Side-chain swaps in a nanobody against a Flavobacterium RelE/ParE family toxin

The target was a RelE/ParE family toxin from a type II toxin-antitoxin system of Flavobacterium, and the binder was a 112-residue nanobody.

Target sequence: MAKRVIWTAKAKASRKSILTFLDKQYAKKLSAEINSIIDCFSKFELIGKESDYKTIRVFVFKNYSVYYKVQQDEIVIIGILDNRRNPNETNKNIDL

Starting binder sequence: EVQLVESGGGLVQAGGSLRLSCVASGISELSVAMAWYRQPPGNERDWVATIVGDYIDYADSVKGRFTVSRDNAKNTLYLQMNSLEPEDTATYYCWDYSNKIWGQGTLVTVSS

Co-folded model of the target and the binder:
Amino acid sequence: MAKRVIWTAKAKASRKSILTFLDKQYAKKLSAEINSIIDCFSKFELIGKESDYKTIRVFVFKNYSVYYKVQQDEIVIIGILDNRRNPNETNKNIDL
Amino acid sequence: EVQLVESGGGLVQAGGSLRLSCVASGISELSVAMAWYRQPPGNERDWVATIVGDYIDYADSVKGRFTVSRDNAKNTLYLQMNSLEPEDTATYYCWDYSNKIWGQGTLVTVSS
């Protein structure tokens, strides 16, 4: 069965920050791709790989990393990182 | 407008192989999440395989025999089908999770 998807406040903020930075047409396309990836997490929860942070998985596509946790009944999206940004933004944009 | 067109279907004897192609048009690159489904004659559409980036998962009935791959330069998703059995007879469809569209399908008939 597909698990429920929950977004943390930090994950919503990081997504919004990424999308508002982009031009409108590209942001719309990226948003649809993010949605399709997240829908797939609910069915295929091991899509991402184990990250350097225990219990957190990461899926990389294009220049972005989507960080998530797998819980018994839920997939929790904890952040989206733009891999082109400097390392200091990793700590600000994911909820460790 | 995004369109998906499958090809490569045909008649093949049991034990044989076929390679299906799904060409996407109206987009500059394949969507990150795509799938193959099949519909046997007179039956419902069954999931075959899903690819999301580098992640691939298969239905148990095809594991070890079917392989999904993609060529982003050609906007093409592939399904390599080996060790075909009569039960694999179906119309095969590709599915784009992002654009929520199906292809028109390609018929595969496996004879004994």

The target site comprised a helical face (A32, E33, S36, I37, D39, C40), a loop from F44 to K49, strand residues F59 and F61, and the adjoining K62. Numbering ran sequentially along each chain and followed no antibody scheme. All structures were predicted, and all binding effects were computed from them rather than measured.

1. Per the model, V to I at position 52, in CDR2, probably impaired recognition of the target. Binder V52 had rested against target C40, I47 and F59, whereas the mutant could not be placed reliably. Isoleucine is just as nonpolar but one carbon larger, which suggested a patch with little spare room.

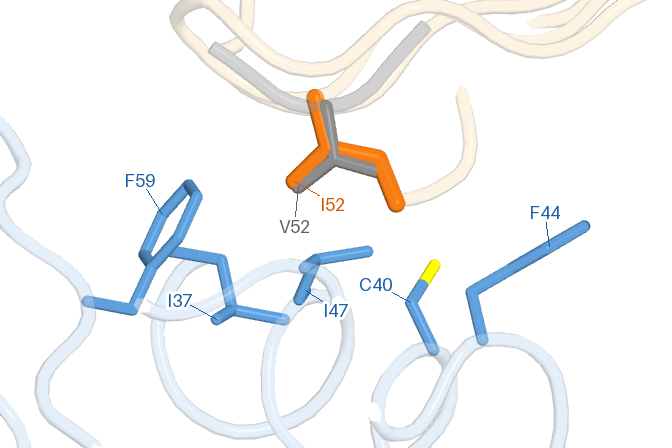
V to I at position 52 near target I37, C40, F44, I47 and F59, with the old side chain gray, the new one orange and target residues blue. These views use one predicted model apiece and draw its polar contacts as dashes; the text goes by what most predictions agree on, which may be fewer bonds.

2. G to Y at position 53, in CDR2, left predicted binding about equal to that of the best design so far, and was not kept. The glycine had only grazed target F59, while the tyrosine lay against target F61 and K62. Among other shifts, binder K100 gained a salt bridge to target D39, but binder E29 lost its bridge to target K62 and binder Y55 left target F44. Gains and losses may have cancelled.

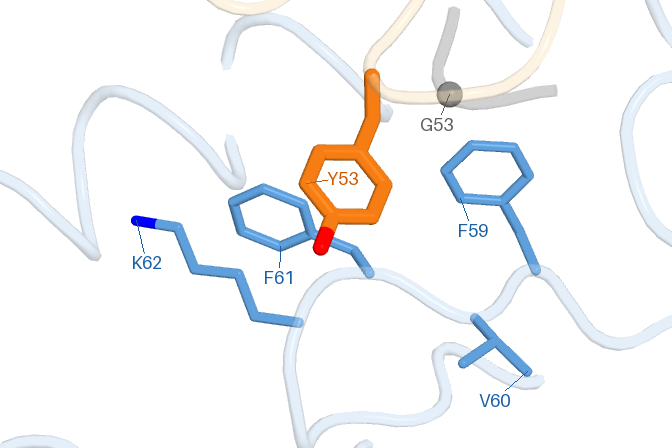
G to Y at position 53, with target F59, V60, F61 and K62.

3. The predicted binding outcome for Y to M at position 97, in CDR3, was a loss. The tyrosine had covered target C40, and with methionine the binding arrangement became uncertain. A flexible chain may have been a poor substitute for a broad, rigid ring.

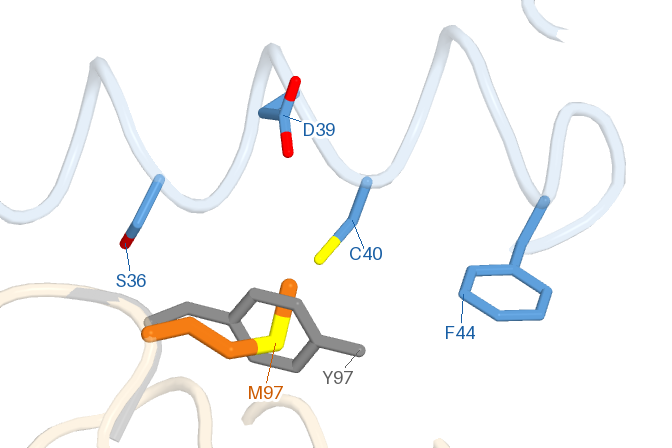
Y to M at position 97, with target S36, D39, C40 and F44.

4. According to the model, E to Y at position 29, in CDR1, probably weakened binding. The glutamate had formed a salt bridge with target K62, although it also sat near the like-charged target E33. The mutant had no dependable placement, so the attraction may have been worth more than relief from the repulsion.

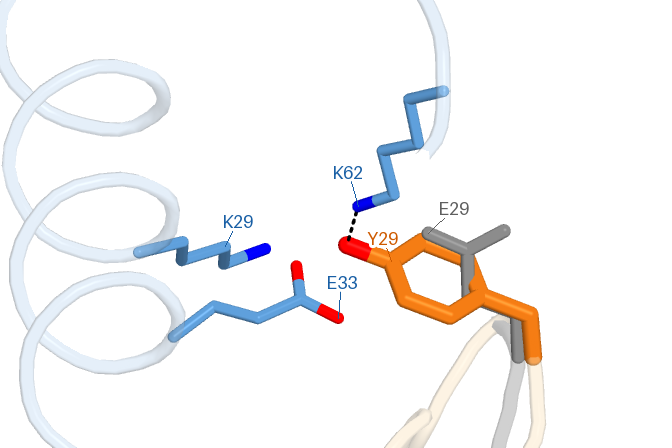
E to Y at position 29, with target K29, E33 and K62.

5. S to T at position 98, in CDR3, was predicted to make the binder more potent, and this mutant became the best design so far. The serine had only brushed target A32, E33 and S36. Threonine settled against the first two and hydrogen-bonded to S36, its extra methyl group plausibly improving the fit to the helix.

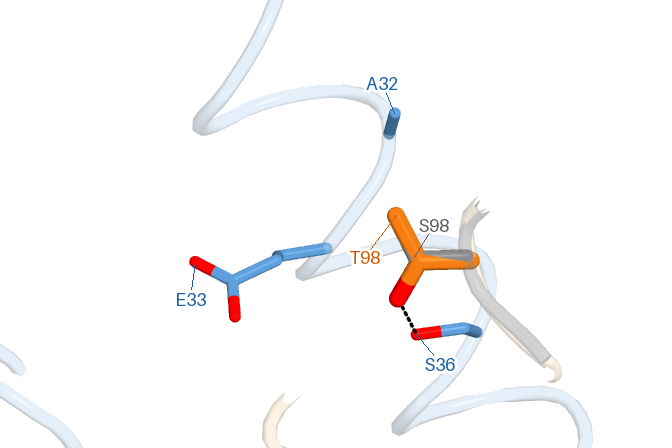
S to T at position 98, with target A32, E33 and S36.

6. The computed outcome for V to L at position 52 together with T to Y at position 98 was a large loss. No convincing complex emerged to replace the valine's nonpolar contacts or the threonine's hold on the target helix. Both swaps added bulk and either could have caused crowding.

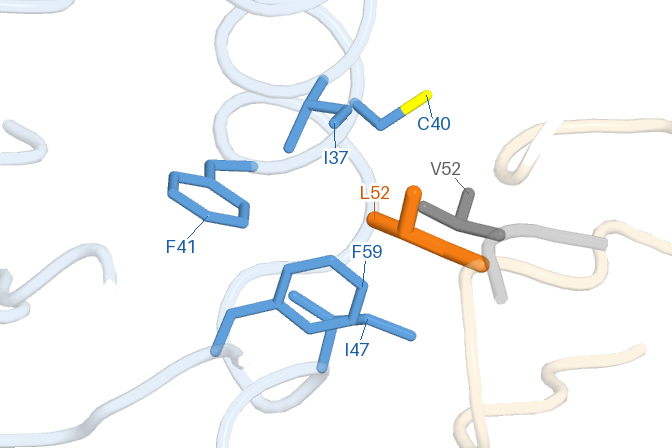
V to L at position 52, with target I37, C40, F41, I47 and F59.

7. Per the model, V to P at position 52 probably impaired recognition severely. The valine's fit against target C40, I47 and F59 gave way to an unresolved binding mode. Proline adds no bulk, but it constrains the backbone and removes an amide hydrogen, so the position appeared sensitive to shape as well as size.

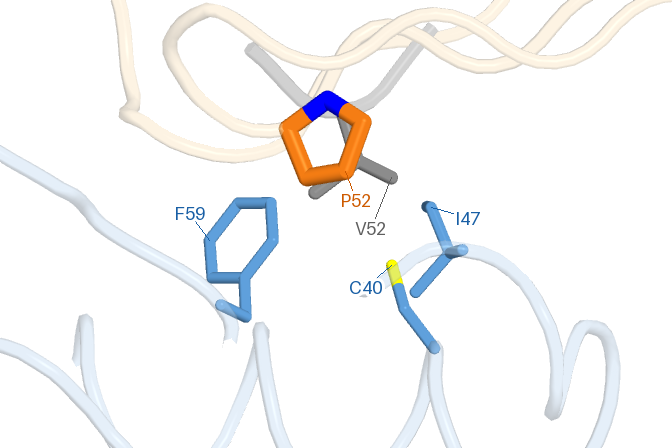
V to P at position 52, with target C40, I47 and F59.

8. S to G at position 31, in CDR1, combined with Y to I at position 97, was expected to make the binder less potent. The serine had made marginal contact with target E33 and the tyrosine had covered target C40; the mutant's position was uncertain. Removing the ring again was consistent with mutant 3, although glycine could also have loosened CDR1.

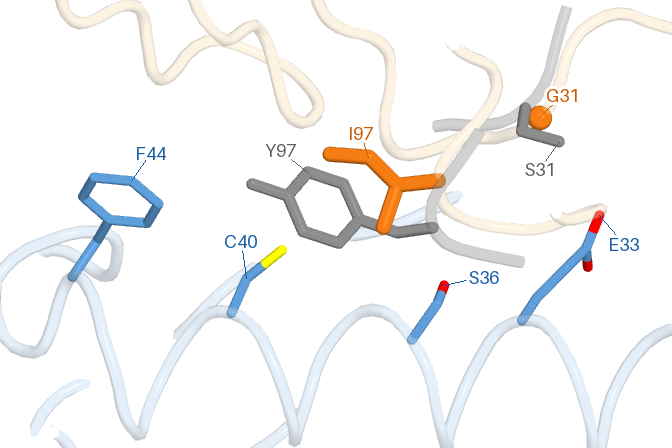
Y to I at position 97 and S to G at position 31, with target E33, S36, C40 and F44.

9. The predicted outcome for S to T at position 28, in CDR1, with D to F at position 57, in CDR2, was a gain, and both swaps were carried forward. Neither residue at position 28 touched the target consistently. Binder D57 had only skimmed target F44, whereas phenylalanine lay against both F44 and I47. Binder Y55 also left target F44, gaining contact with G48 and F59 and a hydrogen bond to the G48 backbone. An aromatic ring probably suited this nonpolar surface better than a carboxylate, though the swaps were not tested separately.

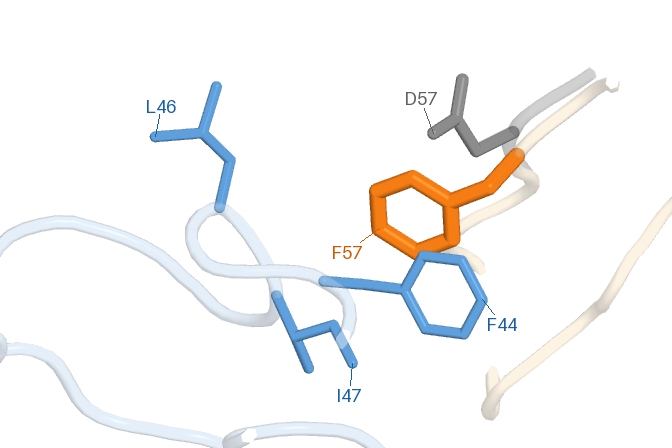
D to F at position 57, with target F44, L46 and I47.

10. In the model, V to K at position 32, in CDR1, plus V to Y at position 52 probably impaired recognition greatly. Binder V32 had nestled against target E33, I37 and F59, with a backbone hydrogen bond to E33, while binder V52 met target C40, I47 and F59. The mutant could not be positioned with confidence. A charge at a largely nonpolar spot, a bulky ring, or both may have been responsible.

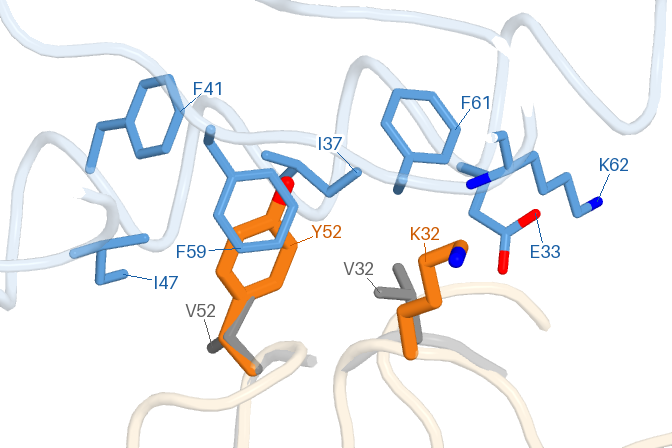
V to Y at position 52 and V to K at position 32, laid onto the earlier design's pose, with target E33, I37, F41, I47, F59, F61 and K62.

11. V to F at position 32 was predicted to make the binder far less potent. No reliable arrangement replaced the valine's fit between the target helix and F59. Because phenylalanine is also hydrophobic, size or shape was the likelier problem.

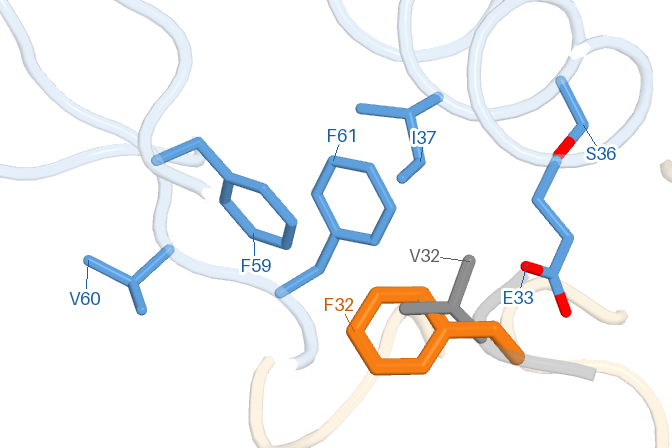
V to F at position 32, with target E33, S36, I37, F59, V60 and F61.

12. The modelled outcome for V to Y at position 32 was a large loss. The complex was again poorly defined, with no sign that the hydroxyl compensated for the valine's contacts. The space beside target I37 and F59 seemed too confined for a ring.

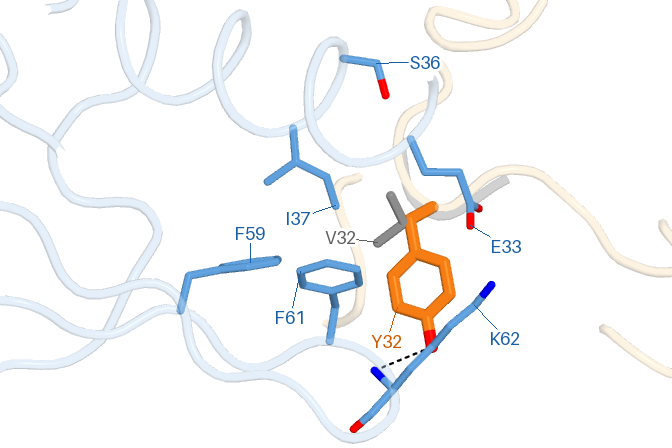
V to Y at position 32, with target E33, S36, I37, F59, F61 and K62.

13. Per the model, S to A at position 31 probably enhanced recognition, and the swap joined the best design so far. Alanine, like serine, only grazed target E33, so its own contacts did not explain the gain. Neighbouring binder V32 newly reached target F61, perhaps through a small adjustment of CDR1.

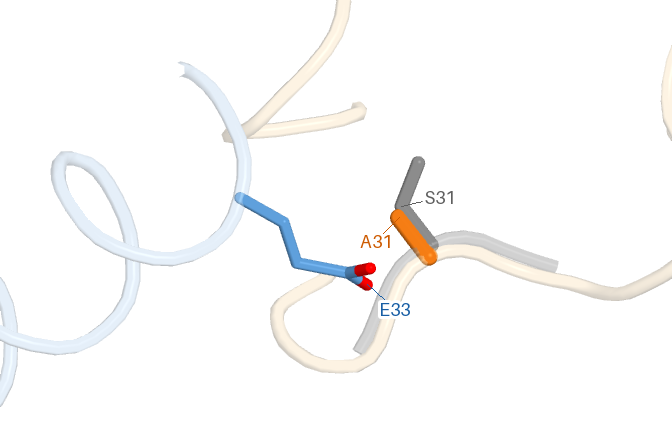
S to A at position 31, with target E33.

14. T to V at position 50 with Y to F at position 55, both in CDR2, was expected to make the binder much less potent. Position 50 still met target F44. Binder F55 stayed against target I47 and F59 but, lacking the hydroxyl, lost the contact and backbone hydrogen bond with G48. Binder V32 lost its hydrogen bond to target E33 and its contact with F59, while binder E29 bridged to target K29 but approached E33. The missing hydroxyl was a plausible cause, though not an isolated one.

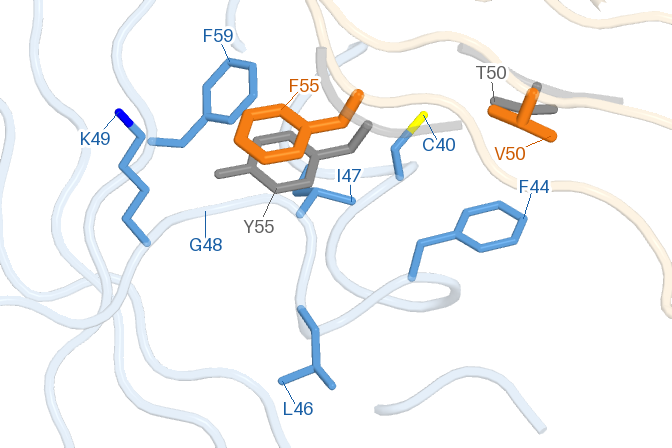
Y to F at position 55 and T to V at position 50, with target C40, F44, L46, I47, G48, K49 and F59.

15. The computed outcome for F to V at position 57 with T to R at position 98 was a large loss. The smaller valine kept target F44 but lost I47, and binder Y55 lost its hold on target G48. Arginine formed a salt bridge with target E33, but gave up the hydrogen bond to S36 and came near the positive K62. Reduced loop coverage and charge repulsion may each have outweighed the new bridge.

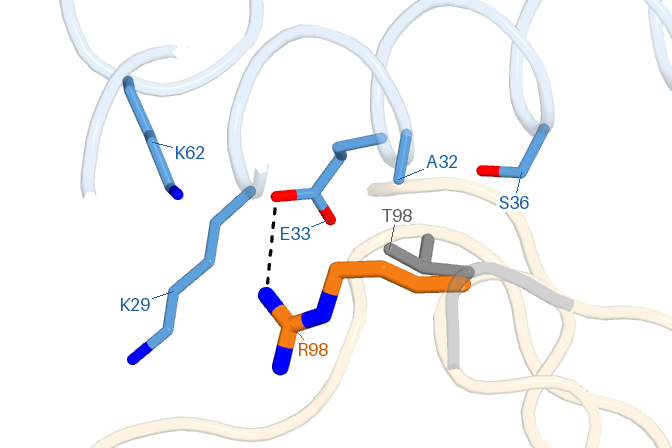
T to R at position 98, with target K29, A32, E33, S36 and K62.

16. According to the model, F to Y at position 57 with T to A at position 98 probably enhanced recognition, and both swaps were kept. Tyrosine retained target F44 and I47 and also reached E45, hydrogen-bonding to its backbone. Alanine stayed against target A32 and E33 without bonding to S36, so that bond appeared dispensable here. The new loop hydrogen bond was a plausible source of the gain, but neither swap was tested alone.

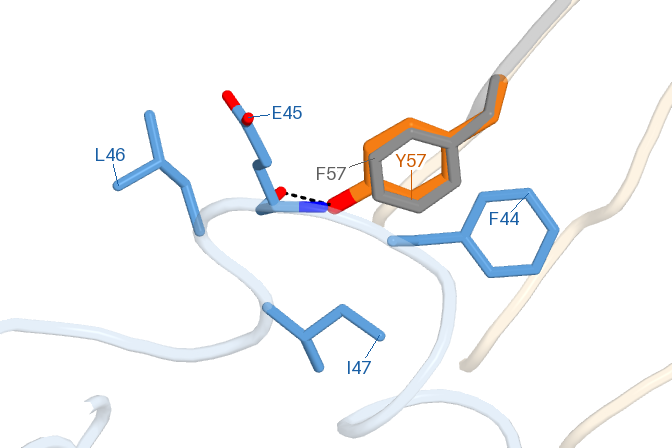
F to Y at position 57, with target F44, E45, L46 and I47.

Mutant 16 was the best design overall, with a confidently modelled interface and far better predicted binding than the start. Its net swaps were S to T at position 28, S to A at position 31, D to Y at position 57 and S to A at position 98.

Final binder sequence: EVQLVESGGGLVQAGGSLRLSCVASGITELAVAMAWYRQPPGNERDWVATIVGDYIYYADSVKGRFTVSRDNAKNTLYLQMNSLEPEDTATYYCWDYANKIWGQGTLVTVSS

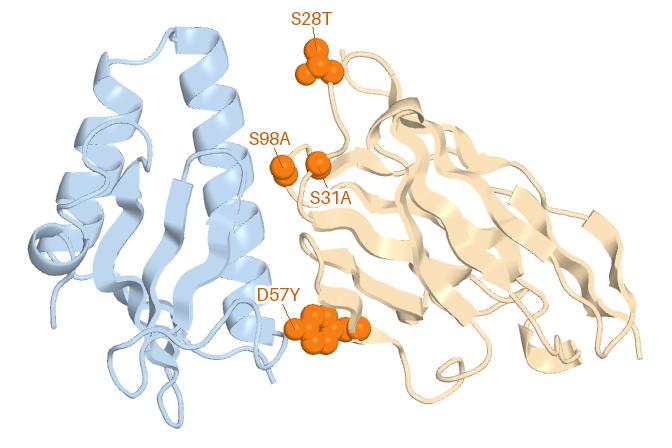
The whole final complex, with the target pale blue, the binder pale orange and side chains that differ from the start as orange spheres.

The predictions favored a compact nonpolar centre, with binder V32 and V52 fitted against target I37, C40, I47, F59 and F61. Around it, they favored tyrosines at binder positions 55 and 57, whose rings covered the target loop while hydrogen bonds reached the G48 and E45 backbone. Binder W47 and T50 accompanied them at target F44. Also favored were binder Y97 over target C40, binder E29 opposite target K62, alanine at position 31, and a small alanine or threonine at position 98 against the helix.

The predictions argued against larger side chains at binder positions 32 and 52, proline at 52, and replacing Y97 or E29. With less certainty, because these came in paired swaps, they also disfavored losing the hydroxyl at 55, losing the ring at 57, and placing a bulky or positive residue at 98.